The target was the small ribosomal subunit protein bS20 from Anaplasma marginale, and the binder was a nanobody.

Target sequence: MPNHSSAKKMVRVIKERTFSNRVRKSRVRNSVKKFLAVLESKGHLEDAVTAFRAAESNIHKCVNKGVMHRNTAARKVKSLAAKLKAFDLSLQGTST

Starting nanobody: QVQLAESGGGLVQAGGSLRLSCAASGRTKNIVSMGWFRQAPGKERDFVAGIILYVGLPYYADSVKGRFTITRDNYKNTLYLQMDSLKPEDTAVYYCKGRLRASRGRPAEFVWGQGTLVTVSS

Predicted starting complex, target first:
């Protein structure tokens, strides 16, 4: 069993890591939400690309910090990329 | 201004391969995505393959997946379409299309090449 001083330090370290991981997960959610909003509003492809890269970057940071498994991140990025491809295709006027 | 010029079309037997090129010139930094379309006689121009340049993200029509590969040479400002396992159904005039950076508050603009004929004989 750790002594009292060591146990207090461990609790503080766990709190700091938990908060940081929560912030990283929130950045992923918010950047994904922004990306989807650009697609829904039929914004410019340039804006969608910028938002996609921000979401991808946040996802990679989660992997680098052990917050998200690399396979989960790959699936999430693949899903966002598929939405970006469909968006670009719709703007290239396959119906017109 | 942006200009697109296709080349590499020709006659090939079924099962064969061709590589199409699309050379971009002018204000090529204005191009945000590019693609290949094709028009068979009596039909509308159909999507074949596209690529989102800033992320290097290719995508394909279902009818060509696994047979066609789109790539870009940024140094030469040239888009390629490698066409393998060609079928008579792939016979068409192939067009290169560029999607240009939009000005704020304006719709997207596009540019087309003049086309290159691909004929696949059985």
């Amino acid at each position: 069993m750790p002594n009292h001083s060591s146990a207090k330090k461990m609790v503080r370290v766990i709190k700091e890591r938990t908060f940081s991981n929560r912030v990283r997960k929130s950045r992923v959610r918010n950047s994904v939400k922004k990306f989807l909003a650009v697609l829904e509003s039929k914004g410019h492809l340039e804006d969608a690309v910028t938002a996609f890269r921000a979401a991808e970057s946040n996802i990679h940071k989660c992997v680098n910090k052990g917050v998200m498994h690399r396979n989960t991140a790959a699936r999430k990025v693949k899903s966002l990329a598929a939405k970006l491809k469909a968006f670009d295709l719709s703007l290239q006027g396959t119906s017109t | 201004q942006v200009q697109l010029a296709e080349s590499g079309g020709g006659l090939v037997q079924a099962g064969g391969s061709l590589r199409l090129s699309c050379a971009a010139s002018g204000r090529t930094k204005n191009i945000v995505s590019m693609g290949w379309f094709r028009q068979a006689p009596g039909k509308e121009r159909d999507f074949v393959a596209g690529i989102i340049l800033y992320v290097g993200l290719p995508y394909y029509a279902d009818s060509v997946k696994g047979r066609f590969t789109i790539t870009r040479d940024n140094y030469k400002n040239t888009l390629y379409l490698q066409m393998d396992s060609l079928k008579p159904e792939d016979t068409a005039v192939y067009y290169c299309k560029g999607r240009l950076r939009a000005s704020r508050g304006r719709p997207a603009e596009f540019v087309w090449g003049q086309g290159t004929l691909v004929t696949v004989s059985s």

The site was mostly helical, spanning target residues His44 to Arg53 and Ala81 to Thr96, and mixed hydrophobic side chains with charged ones. Both chains are numbered sequentially, so nanobody positions follow no antibody scheme. Every structure and effect described here was computed rather than measured.

## Mutant 1

Judged against the starting design, Ala102 to Val in CDR3 conferred diminished predicted binding. The alanine's backbone had hydrogen-bonded to target Glu46, whereas the valine only grazed target His44. Binder Arg104 gained contact with His44 and a salt bridge to target Asp47, apparently too little to compensate.

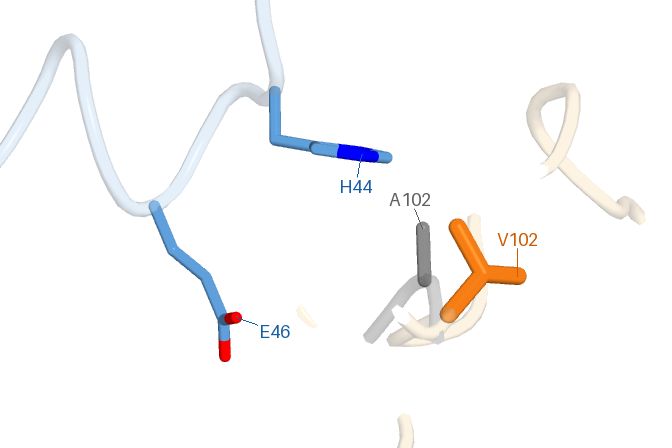
Ala102 to Val near target His44 and Glu46, with the old side chain gray, the new one orange and target residues blue. Here and below, any dashes link polar atoms that lie close in one sampled model; the text follows the consensus of the predictions, so the two can differ.

## Mutant 2

Swapping Tyr54 to Arg in CDR2 left the nanobody a stronger predicted binder. Tyrosine had simply rested against target Val49. Arginine kept that contact and added a salt bridge to target Glu46, a hydrogen bond to Thr50 and a backbone hydrogen bond to Arg53, despite the latter's like charge. A flexible, polar side chain probably suited these surroundings better than a ring. This became the current lead.

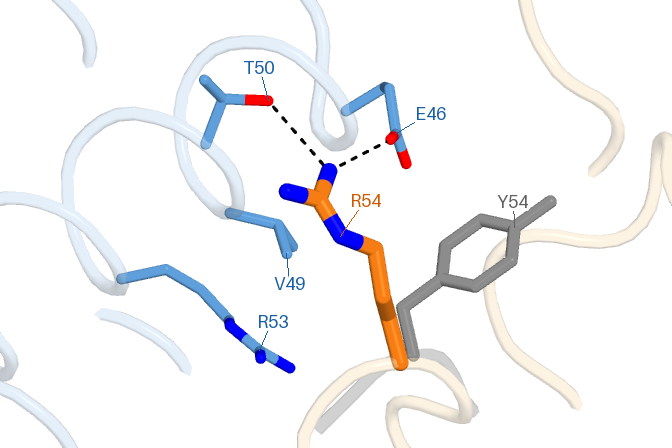
Tyr54 to Arg with target Glu46, Val49, Thr50 and Arg53.

## Mutant 3

Against the current lead, Tyr59 to Phe in CDR2 likely lost on binding, by prediction. The ring still lay against target Lys85, Asp88 and Leu89, but without a hydroxyl it could not hydrogen-bond to Asp88 or Gln92, which probably explained the drop. Binder Val55 also lost contact with target Arg53.

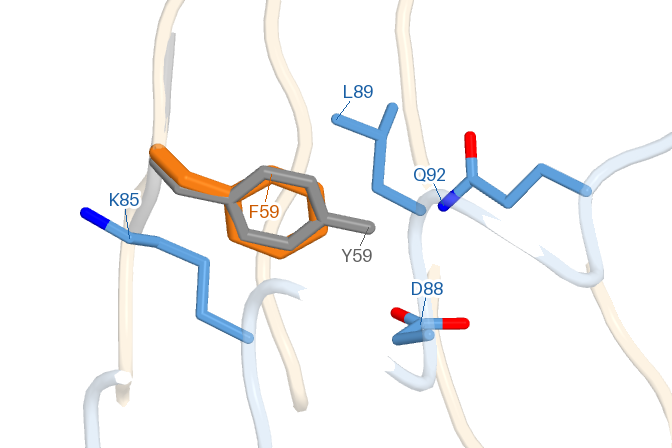
Tyr59 to Phe with target Lys85, Asp88, Leu89 and Gln92.

## Mutant 4

Ala108 to Pro in CDR3 conferred essentially no change in predicted binding. Neither residue made lasting contact with the target, although binder Phe110 gained packing against target Leu91. The current lead stayed.

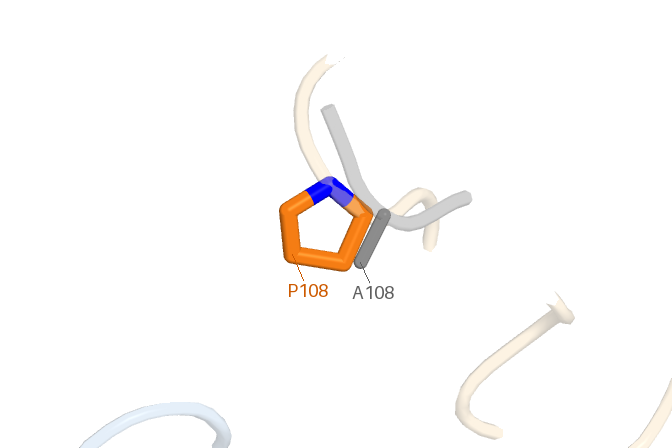
Ala108 to Pro, with no target residue close enough to draw.

## Mutant 5

Swapping Ala102 to Val, now alongside Arg54, left an about equally good predicted binder, and was not kept. Either residue touched target His44, and binder Arg104 again paired with target Asp47. Here the alanine had no backbone bond to Glu46 to lose, which may explain the difference from mutant 1.

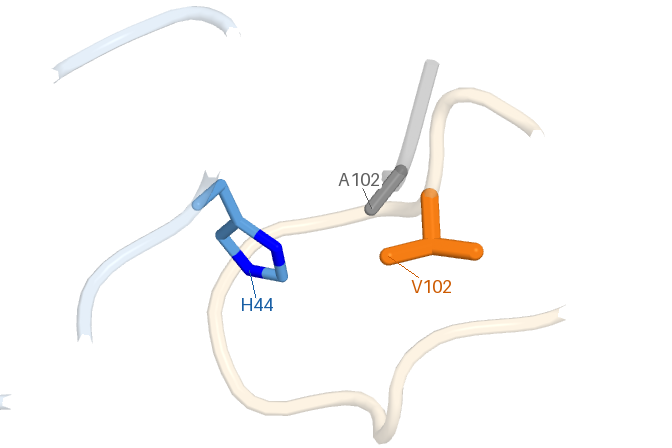
Ala102 to Val beside target His44.

## Mutant 6

Together, Val32 to Leu in CDR1, Ile52 to Leu, Tyr59 to Phe and Arg99 to Leu lost heavily on predicted binding. The mutant could not be placed reliably on the target. In the current lead, Val32 had touched target Leu45 and Glu46, Ile52 in CDR2 had touched Leu84 and Asp88, and both Tyr59 and CDR3's Arg99 had made polar contacts with Asp88. So much changed at once that no single substitution could be blamed.

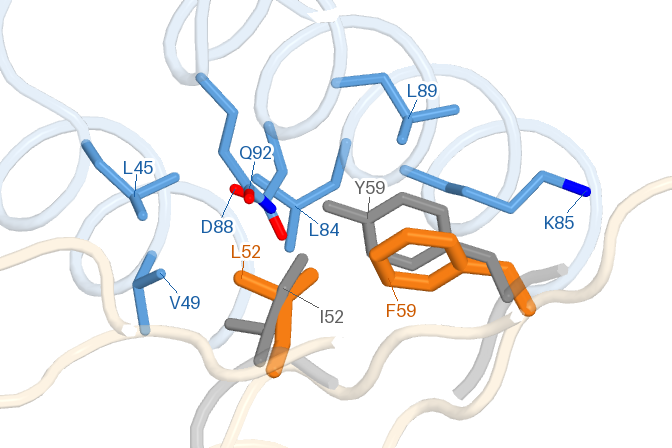
Tyr59 to Phe and Ile52 to Leu, with target residues including Leu84, Lys85, Asp88 and Leu89.

## Mutant 7

Tyr59 to Phe, combined with Arg99 to Tyr, Arg101 to Pro and Ser103 to Thr in CDR3, conferred diminished predicted binding. Phe59 lacked the tyrosine's hydrogen bonds and its contact with target Leu89. Tyr99 stayed against target Leu45 and Leu91 without the salt bridge to Asp88, Pro101 still met Glu46, and Thr103 made no lasting contact. The result agreed with mutant 3, though the other substitutions may have contributed.

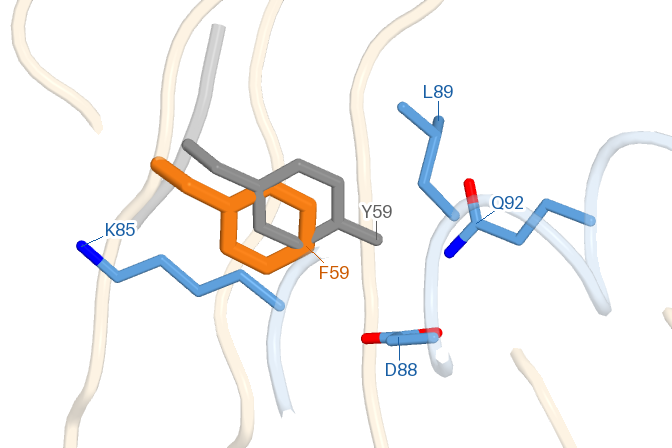
Tyr59 to Phe with target Lys85, Asp88, Leu89 and Gln92.

## Mutant 8

Swapping Ser33 to Arg in CDR1 left a far weaker predicted binder. Serine had hydrogen-bonded to target Asp88, and with arginine no dependable binding arrangement emerged. Although its charge complemented the aspartate, arginine was probably too large for the space.

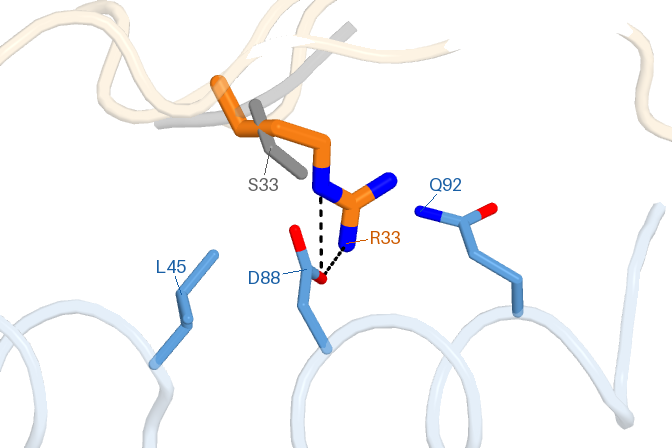
Ser33 to Arg with target Leu45, Asp88 and Gln92.

## Mutant 9

Against the current lead, Ser103 to Gly in CDR3 likely tied on predicted binding. Both residues only brushed target His44, suggesting that the serine side chain contributed little. The current lead was retained.

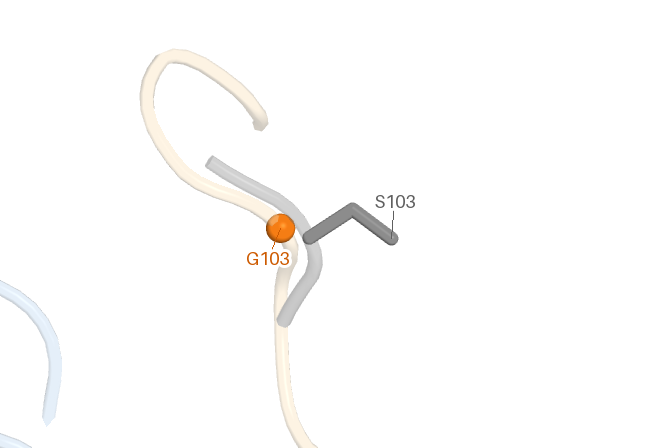
Ser103 to Gly, with no target residue near enough to show.

## Mutant 10

Arg54 to Gln conferred little change in predicted binding. Glutamine kept the contact with target Val49 but gave up the bonds to Glu46, Thr50 and Arg53, while binder Phe110 reached target Ser95. The salt bridge therefore seemed dispensable, perhaps because removing the charge also relieved repulsion from Arg53. Arg54 stayed in the current lead.

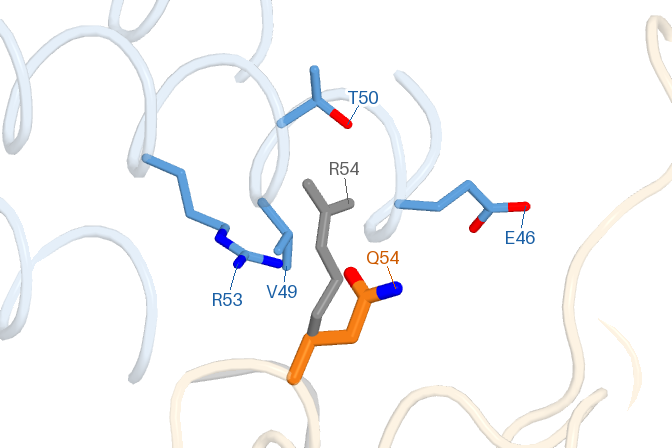
Arg54 to Gln with target Glu46, Val49, Thr50 and Arg53.

## Mutant 11

Swapping in Ser33 to Thr, Ala102 to Asp, Arg106 to Ser and Phe110 to Lys left a weaker predicted binder. Thr33 lost the hydrogen bond to target Asp88, and Asp102 traded packing on His44 for a glancing contact with the like-charged Glu46. Further along CDR3, Ser106 lost a backbone bond to His44 and Lys110 lost contact with Gln92. Any of these could have mattered.

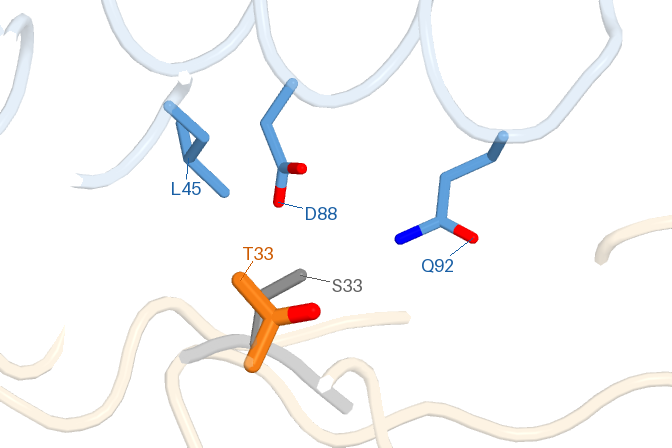
Ser33 to Thr with target Leu45, Asp88 and Gln92.

## Mutant 12

Together, Val32 to Ser, Pro58 to Thr, Ala102 to Val and Ala108 to Pro likely won on binding, by prediction. Ser32 touched target Leu45 and Glu46 more lightly than valine had, Val102 skimmed His44, and Pro108 remained out of contact. In CDR2, Thr58 formed a backbone hydrogen bond to target Lys85, which proline, lacking an amide hydrogen, had hardly touched.

Elsewhere, binder Leu57 reached target Phe52, Arg104 paired with Asp47, Tyr59 exchanged its bond to Gln92 for one to the Leu89 backbone, and Arg54 lost its bond to Arg53. Val102 and Pro108 had each been neutral alone on this background, hinting at Ser32 or Thr58, but neither was isolated. All four substitutions entered the current lead.

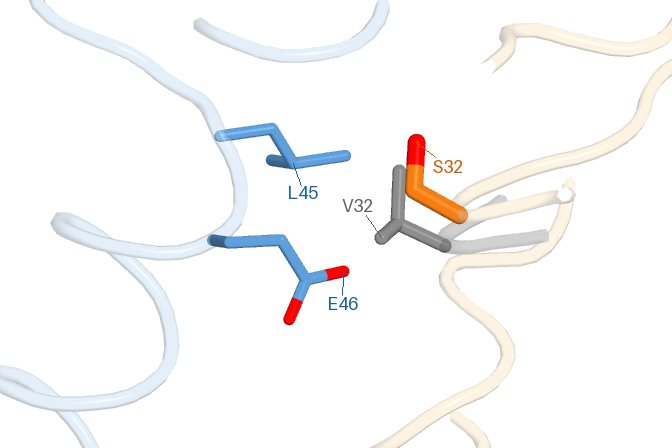
Val32 to Ser with target Leu45 and Glu46.

## Mutant 13

Ser32 to Arg, Ser33 to Glu, Arg101 to Thr and Ser103 to Leu conferred greatly diminished predicted binding. No trustworthy placement on the target was found. Ser33 had been hydrogen-bonding to target Asp88 and Gln92, Arg101 pairing with Glu46, and the Ser103 backbone bonding to His44. A larger, acidic residue beside Asp88 was a plausible culprit, though it was not tested alone.

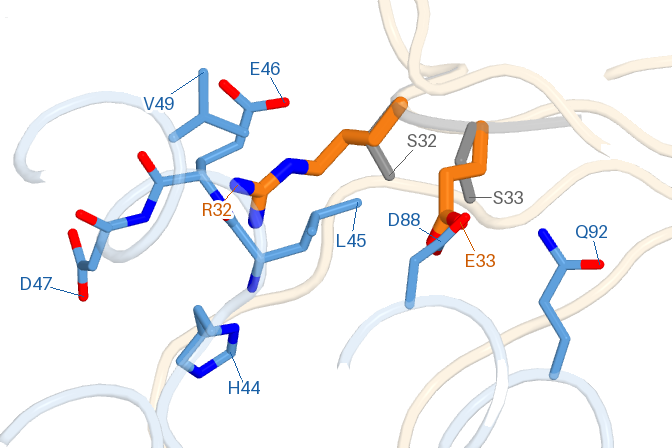
Ser33 to Glu and Ser32 to Arg, laid onto the earlier design's pose, with target residues including Leu45, Glu46, Asp88 and Gln92.

## Mutant 14

Swapping Phe110 to Val left an about equally good predicted binder, and was not carried forward. The ring had lain against target Leu91 and Gln92, while valine scarcely reached Ser95. Binder Arg99 also lost its hold on target Leu45 and Asp88, and Tyr59 regained its bond to Gln92. The contacts did not readily explain the tie.

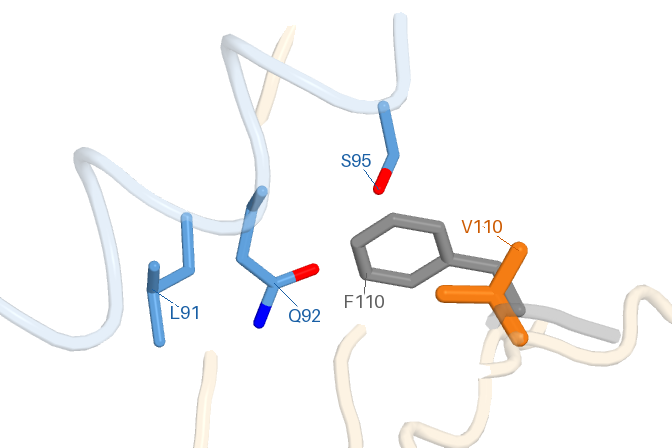
Phe110 to Val with target Leu91, Gln92 and Ser95.

## Mutant 15

Against the current lead, Tyr59 to Leu likely lost on predicted binding. Leucine kept only the contact with target Lys85, giving up both packing and hydrogen bonding at Asp88 and Leu89. Taken with mutant 3, this suggested that hydrophobic bulk could not replace a ring carrying a hydroxyl.

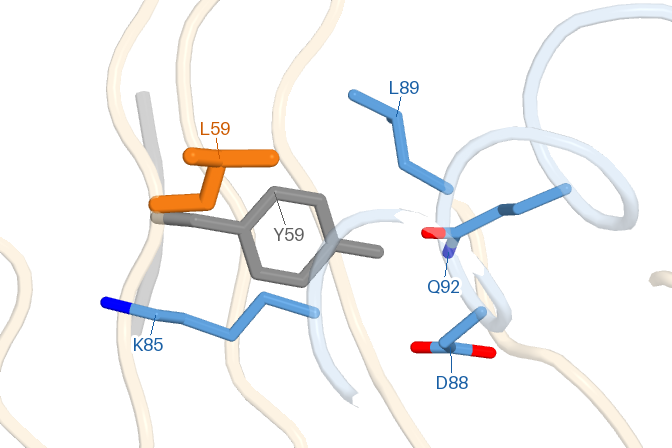
Tyr59 to Leu with target Lys85, Asp88, Leu89 and Gln92.

## Mutant 16

Arg99 to Leu conferred improved predicted binding and became the current lead. Leucine gave up the salt bridge and hydrogen bond to target Asp88 but stayed against Leu45 and Leu91, and binder Phe110 gained contact with target Ser95. A nonpolar side chain probably suited those leucines better than a charged one, which is costly to strip of water. The same substitution had appeared in mutant 6, showing how a poor combination can conceal a useful change.

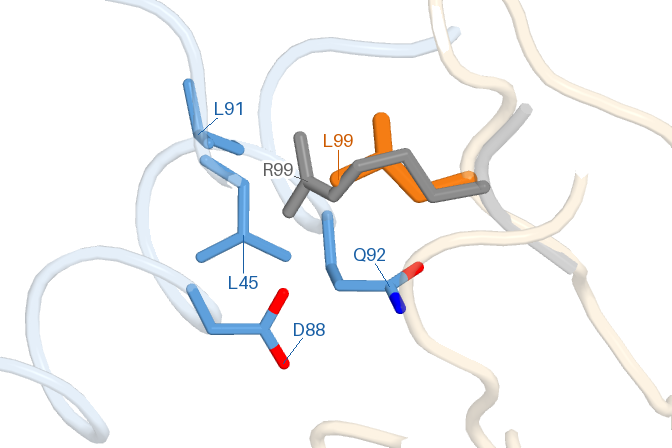
Arg99 to Leu with target Leu45, Asp88, Leu91 and Gln92.

## What this target wants

Mutant 16 was the best design overall, with a confidently modelled interface and far better predicted binding than the start. It carried Ser32, Arg54, Thr58, Leu99, Val102 and Pro108.

Final nanobody: QVQLAESGGGLVQAGGSLRLSCAASGRTKNISSMGWFRQAPGKERDFVAGIILRVGLTYYADSVKGRFTITRDNYKNTLYLQMDSLKPEDTAVYYCKGLLRVSRGRPPEFVWGQGTLVTVSS

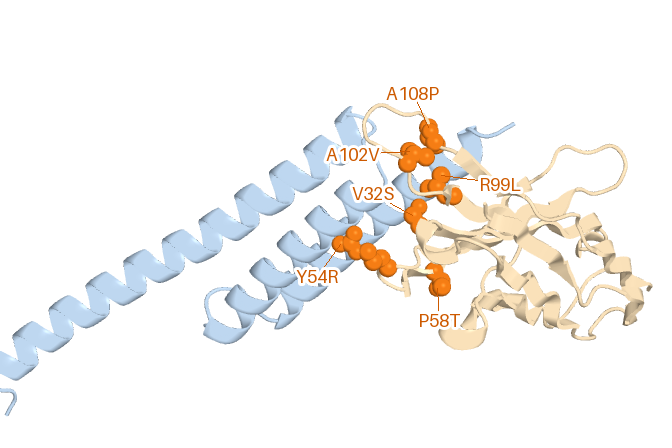
The final complex, with the target pale blue, the binder pale orange and side chains that differ from the start as orange spheres.

The predictions favored a small serine at binder position 33 and a tyrosine at 59, both hydrogen-bonding to target Asp88. They favored leucine at 99 against target Leu45 and Leu91, and a flexible polar residue, arginine or glutamine, at 54 beside target Val49. Binder Ile52, Val55 and Leu57 supplied hydrophobic packing around target Phe52, Ala81 and Leu84, although none was varied alone. Ser32 and Thr58 were favored only as part of a group.

Binder positions 103, 108 and 110 tolerated the single substitutions tried, while the effect at 102 depended on context. The predictions argued against enlarging Ser33, removing the hydroxyl of Tyr59, or assuming that an extra salt bridge always helps.